Fitting a helical minibinder to a greasy, acidic surface

A surface that mixes oily side chains, acidic groups and exposed backbone asks a binder to cover the first without stranding the others away from water or a polar partner. This site on a bacterial bifunctional deaminase-reductase C-terminal domain-containing protein posed that problem, mostly across loops.

Target sequence: MADTARQTAGGKVLWHFTMSLDGFVAGPNHEMDWMTGFSSRPGLIEEYVETTGAVLGGRTGWDNTVDDVRPYGGAWEGPLFILTHHPEDAKPADGVTFLSVDPAEAVRIGLDAAGGKNLEVFSPTIGAQLLELGLIDEIDLHIAPVLLGEGIRLYDNPGGKAIRLHRADVEDPTLALNVRYLPVR

Starting binder, 91 residues long: GLRERLDEYRRMAREALENKEYPHSYYDFVMFLSFVQTLRRRLKEALESGDLSEENRELIAIVKELLVESREVFAIFKRIFKEFKRERKRK

Predicted starting complex, target first:
Amino acid sequence: MADTARQTAGGKVLWHFTMSLDGFVAGPNHEMDWMTGFSSRPGLIEEYVETTGAVLGGRTGWDNTVDDVRPYGGAWEGPLFILTHHPEDAKPADGVTFLSVDPAEAVRIGLDAAGGKNLEVFSPTIGAQLLELGLIDEIDLHIAPVLLGEGIRLYDNPGGKAIRLHRADVEDPTLALNVRYLPVR
Amino acid sequence: GLRERLDEYRRMAREALENKEYPHSYYDFVMFLSFVQTLRRRLKEALESGDLSEENRELIAIVKELLVESREVFAIFKRIFKEFKRERKRK
């Protein structure tokens, strides 16, 4: 039995990442070599490929792509939106639209393009802004059993208010997640 | 070192293609992309260092060679994802 229900095409704004147990989505130099030594339930990635209608990302992530790699390595096809203050100097690519609008407008555009499927947000910075605006419907995390100790945080809001979350797919939405880990020797 | 790491990604990609292991290979691909960015960063730092030693010149040459070779590995991963799309359409 999966630990979450299957993802659905519900016109939702998803803030979606694989993350270390201690809250990092990448190493300090955007390293991803920590994404090893664990497994995913069968079909999990396919659920997102099938239910995603559009993707919203940030300019830094786009500028650092290798050879114009697309979401899910290209297994997913669809409109990709990149939010930037300077669309005129972004490297162009087919199927990519560069937006110089506020985050709320970017979500509206992305959801329209998603056609009833979900809009996925693949940026910590944009995602945090949208969360503050109340425009994230769901935070989807795959939590790898690793402590990184430093890196790029999913949520980095010093001095900000705590944001309370309810767990999805459980009877008591306030139930804490209870886990035990054994350090690997 | 760096060559051994690239060779490992090549082996992983070829095995994944043979076994049609898409969900697992996606994380391997993400790690591979991160390795390519490490190669690019290493090259940039070596070129900008002003270090004229034979050791630094050898590092530059090795990293450039590995970046060229990484294009093959990238192509293998792209084939895996293309086959995944093809098999989904048959269902």

Every structure and ranking here came from predictions of the interface, and none was checked by experiment. The binder met the target mainly through its second and third helices. Each trial altered the reference, meaning the best design so far, and its substitutions were kept only if it ranked higher.

Trial 1 combined S34T and R88I and ranked lower. Binder S34 had rested against target E31 and M32, hydrogen bonding to the M32 backbone, while binder R88 was peripheral. Threonine's extra methyl may have crowded that loop, but the variant could not be placed reliably, leaving the cause uncertain.

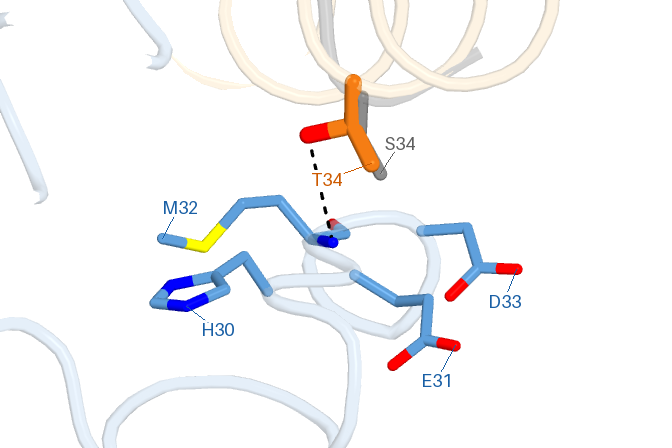
S34T beside target E31, M32 and D33, with the old side chain gray, the new one orange and target residues blue. Only one of the repeated predictions is pictured each time, with dashes for its possible hydrogen bonds; the description keeps to bonds found in a majority of the models.

Trial 2, with R5N, F29A and R41K, came out far behind in the prediction and gave no dependable complex. The binder's two arginines had only grazed the target, whereas its F29 had covered target V69 and G73. Losing that ring seemed the likeliest cause.

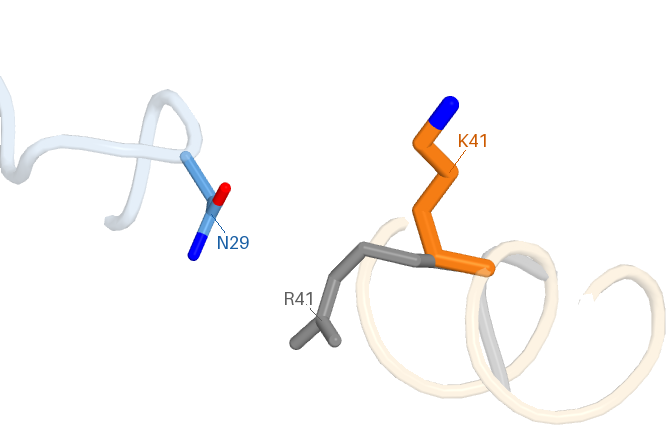
R41K near target N29, with the variant superimposed on the reference.

In trial 3, P23E and Q37N improved the modelled interface. Binder P23 had scarcely reached the target, but glutamate hydrogen bonded to the backbone of target G43, L44 and I45. A helix begins there, and the free amides at a helix's start suit a carboxylate. The shorter binder N37 kept glutamine's bond to the target N64 backbone but lost contact with target V66. Both substitutions entered the reference.

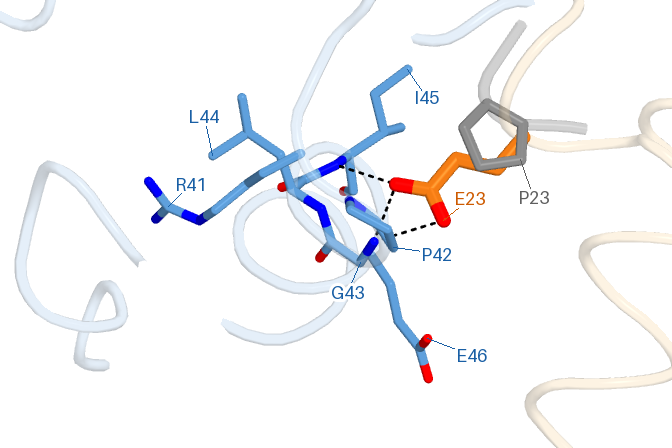
P23E beside target G43, L44, I45 and E46.

Trial 4 paired E23R with Y27F, and predicted binding was much weaker, with no trustworthy placement. Arginine cannot accept the backbone hydrogen bonds that binder E23 had made. Phenylalanine lacks the hydroxyl that had linked binder Y27 to target T18 while its ring lay against target M35 and F38. Either loss could have mattered.

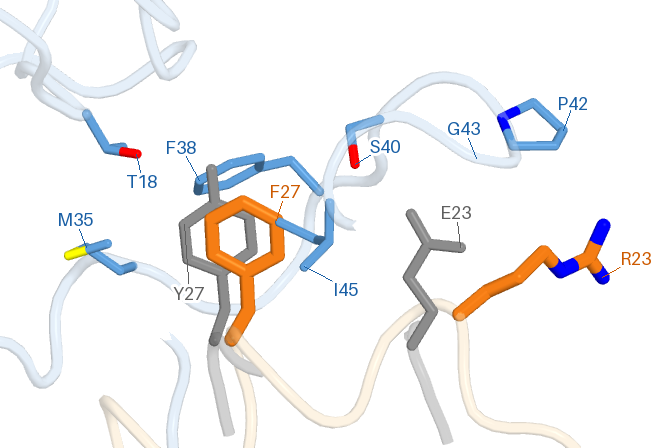
Y27F and E23R with target T18, M35, F38, G43 and I45.

With F74W and K91M, trial 5 ranked far lower. Binder W74 extended phenylalanine's contacts with target D67 and V69 to V66 and D68, and binder M91 made no lasting contact. Elsewhere, binder E23 lost its bonds to target L44 and I45, suggesting that the larger ring may have shifted the whole binder.

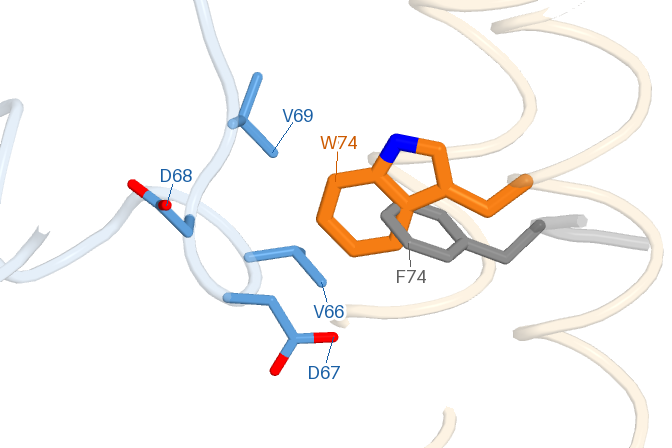
F74W against target V66, D67, D68 and V69.

Trial 6 introduced R40H and K91Y and was far less likely to bind, by the model. Binder R40 had formed a salt bridge with target D67, which a shorter, mostly neutral histidine would struggle to replace. Binder K91 had only brushed target E46. No reliable structure emerged to test that explanation.

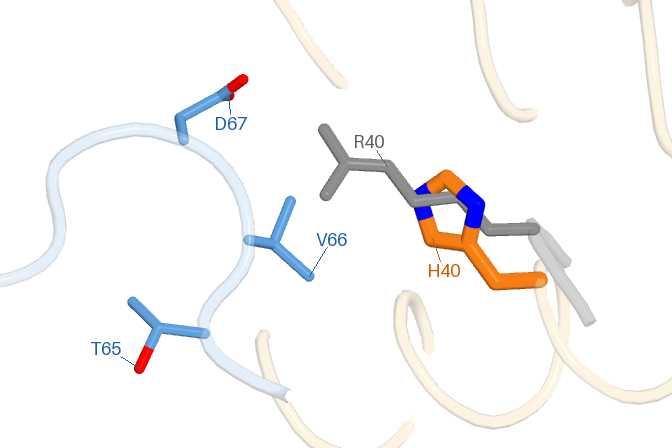
R40H near target T65, V66 and D67.

L33E and S34A put trial 7 far behind, with its docking unresolved. The first placed a charge where binder L33 had covered target V66 and V69, and the second removed the hydroxyl beside the target M32 backbone. Both were plausible costs.

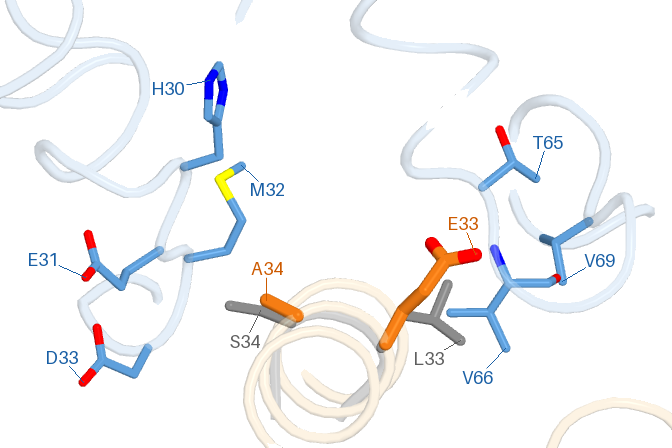
S34A and L33E superimposed on the reference, near target M32, V66 and V69.

Trial 8, carrying F74E and R88E, also ranked far lower and lacked a credible bound arrangement. Binder F74 had lain against target D67 and V69, and binder R88 against target E46 and V49. Each new glutamate would therefore have faced an acid, making repulsion a reasonable suspect.

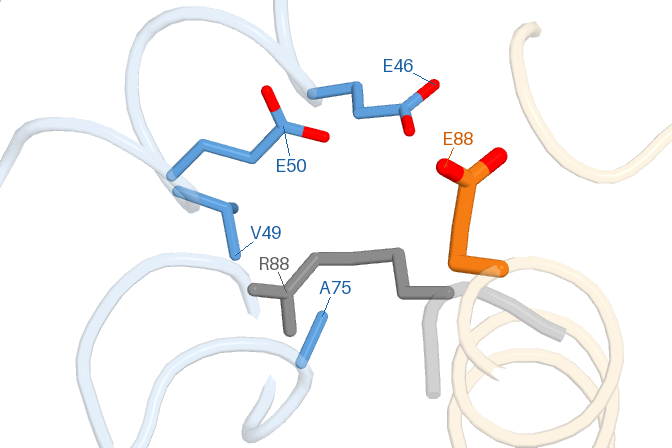
R88E superimposed on the reference, near target E46, V49 and E50.

In trial 9, V30W and M31I greatly weakened predicted binding. Binder V30 had nestled against target M32 and M35, and binder M31 against target D33, M35 and T36. A bulky ring and a branched neighbour may not have fitted so near this loop, though the modelled complex was too uncertain to say.

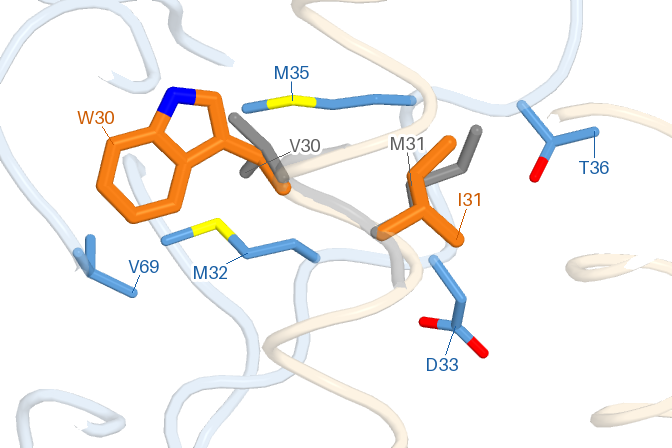
M31I and V30W beside target M32, D33, M35 and T36.

Trial 10 made E23M and M31A and came out ahead, becoming the reference. Binder M23 exchanged the backbone hydrogen bonds for packing against target I45, E46 and A75. The smaller binder A31 let go of target M35 but still met D33 and T36, and binder D28 gained a hydrogen bond to target T36. This comparison alone could not apportion the benefit.

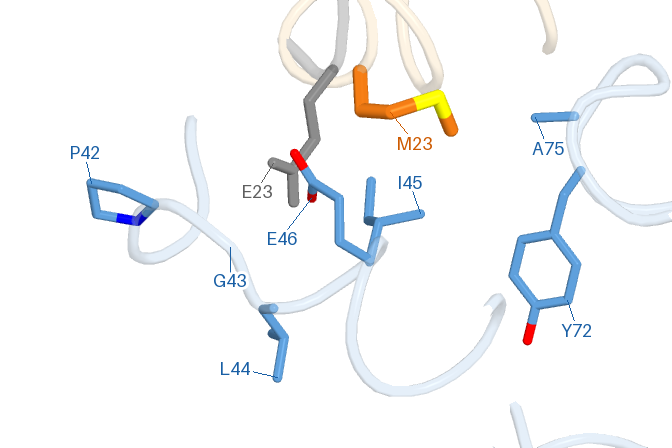
E23M among target G43, I45, E46 and A75.

With A31G and R88I in trial 11, the modelled interface deteriorated. Binder I88 settled against target E46, V49 and E50, a closer fit than arginine's, but binder G31 only skimmed the loop that alanine had contacted. Binder M23 also lost target E46 and A75, and binder D28 lost its bond to target T36. Those losses may have outweighed the new packing.

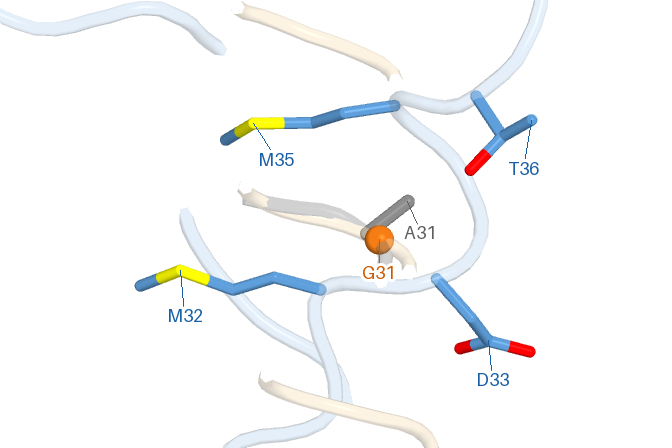
A31G beside target M32, D33, M35 and T36.

Trial 12 tested N37E and F84N and fell far behind, without a convincing placement. Binder N37 had bonded to the target N64 backbone, and glutamate could not replace it as a hydrogen bond donor. Asparagine at binder position 84 removed a ring from target E46 and A75. Either might explain the drop.

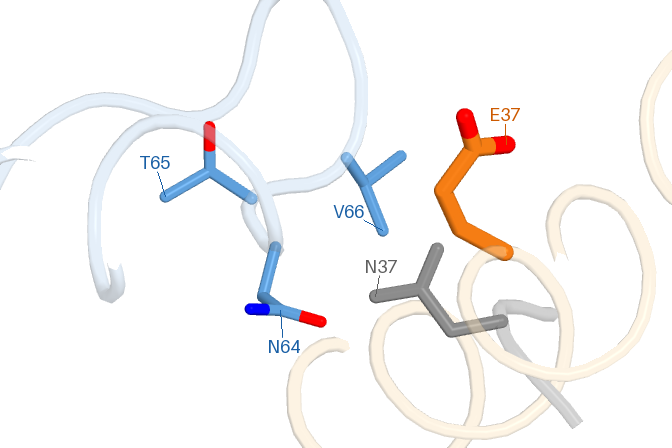
N37E near target N64, T65 and V66.

Trial 13 combined M23E, A31G and R88I and ranked higher, so all three joined the reference. Binder E23 bonded to the target backbone from G43 through E46, and binder I88 again met target E46, V49 and E50. With glycine at binder position 31, Y9 and M12 of the first helix reached target T36. This sequence differed from trial 11 only at position 23, so glutamate beat methionine in this setting, probably by capping the target helix. That also hinted that trial 10 owed its gain to M31A.

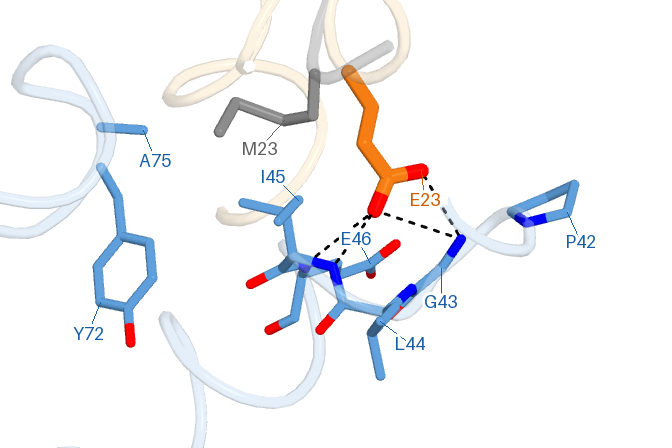
M23E beside target G43, L44, I45 and E46.

R5Y and K89Y left trial 14 about level, and the reference stood. Binder position 5 lost its salt bridge to target D33, while Y89 gained contact with target V49 and a bond to the target E77 backbone. The effects may have cancelled, or both may have been small.

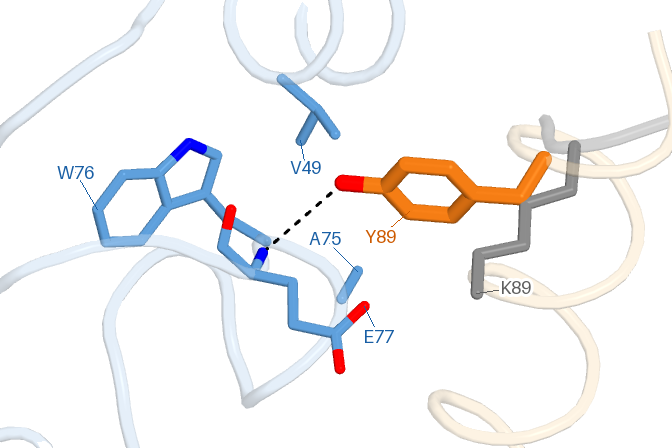
K89Y near target V49, A75 and E77.

Trial 15, with L33Y, N37I and F84Y, came out behind. The binder's new tyrosines, Y33 and Y84, bonded to the backbone of target V66 and E46 respectively. However, binder I37 gave up the bond to target N64, binder E23 lost its bond to target E46, and binder R40 lost its salt bridge to target D67. The new bonds apparently did not repay the old.

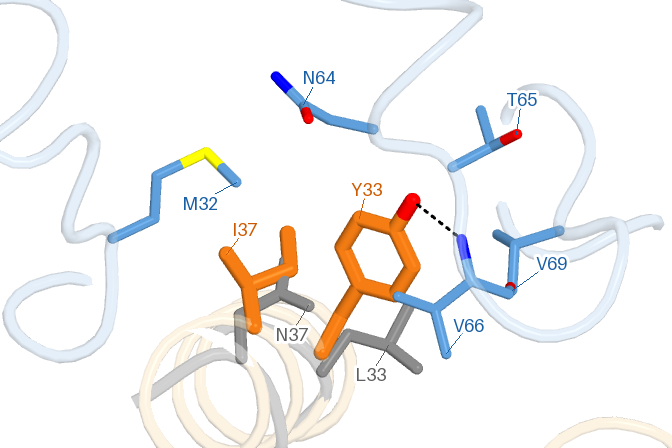
L33Y and N37I with target N64, T65, V66 and V69.

In trial 16, G31E and I88E made binding far less likely, by the model, and no well-defined complex emerged. The glutamates would have sat near target D33 and target E46 and E50 respectively. Repulsion was again a likely explanation, perhaps with crowding at binder position 31.

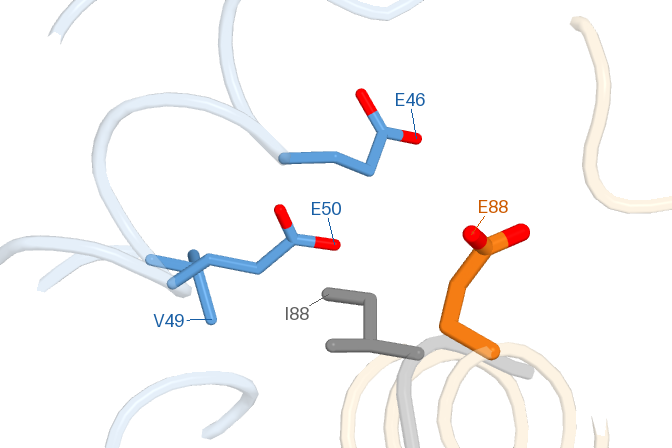
I88E facing target E46, V49 and E50.

Trial 17 paired R14E with F81M and ranked about the same, so neither was kept. Binder position 14 had no persistent target contact in either form, and methionine covered target G73 as phenylalanine had. Binder Y27 lost its bond to target T18 but gained contact with target I45, suggesting that this bond was not indispensable.

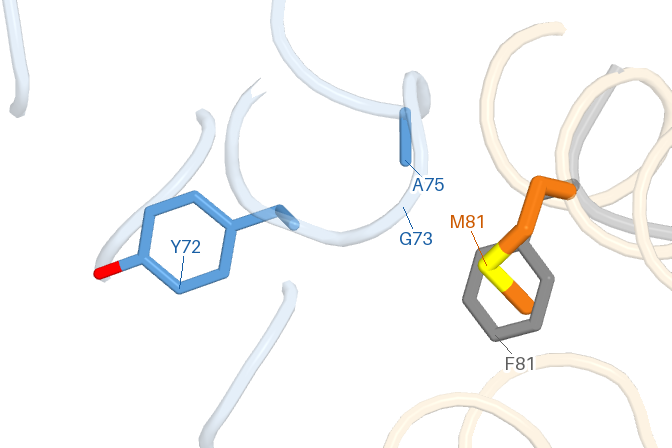
F81M beside target Y72, G73 and A75.

The best design overall came from trial 13. It differed from the start by P23E, M31G, Q37N and R88I, ranked far higher, and had a confidently predicted interface.

Final sequence: GLRERLDEYRRMAREALENKEYEHSYYDFVGFLSFVNTLRRRLKEALESGDLSEENRELIAIVKELLVESREVFAIFKRIFKEFKREIKRK

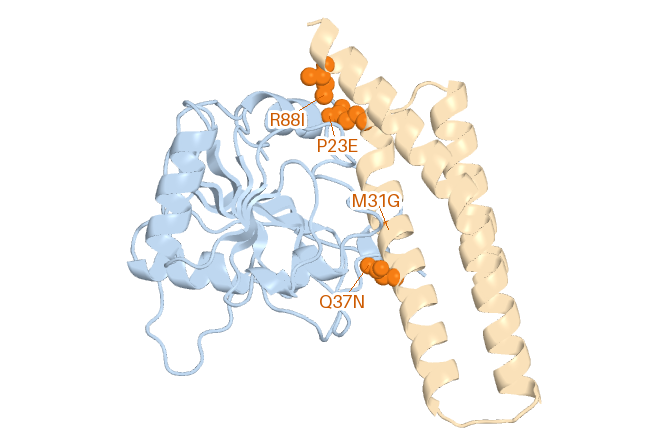
The final complex, with the target pale blue, the binder pale orange and side chains that differ from the start as orange spheres.

The predictions favored a glutamate at binder position 23, facing the start of the target helix at L44 to E46, and this was the best isolated preference. They also favored a small residue at binder position 31, and the best design had asparagine at 37 and isoleucine at 88, though none of these was tested alone. The binder's nonpolar contact rested on aromatic Y26, Y27, F29, F74 and F84 and aliphatic V30 and L33, with phenylalanine or methionine at 81. Around them, binder S34 and N37 bonded to target backbone, and binder R40 paired with target D67.

The variants that fared worst suggested what to avoid, although each carried several substitutions: acids facing the target's acids or valines, extra bulk at binder positions 30 and 74, loss of the rings at 29 and 84, and loss of the positive charge at 40. Even on this acidic surface the predictions welcomed a negative charge, provided it had backbone amides to meet.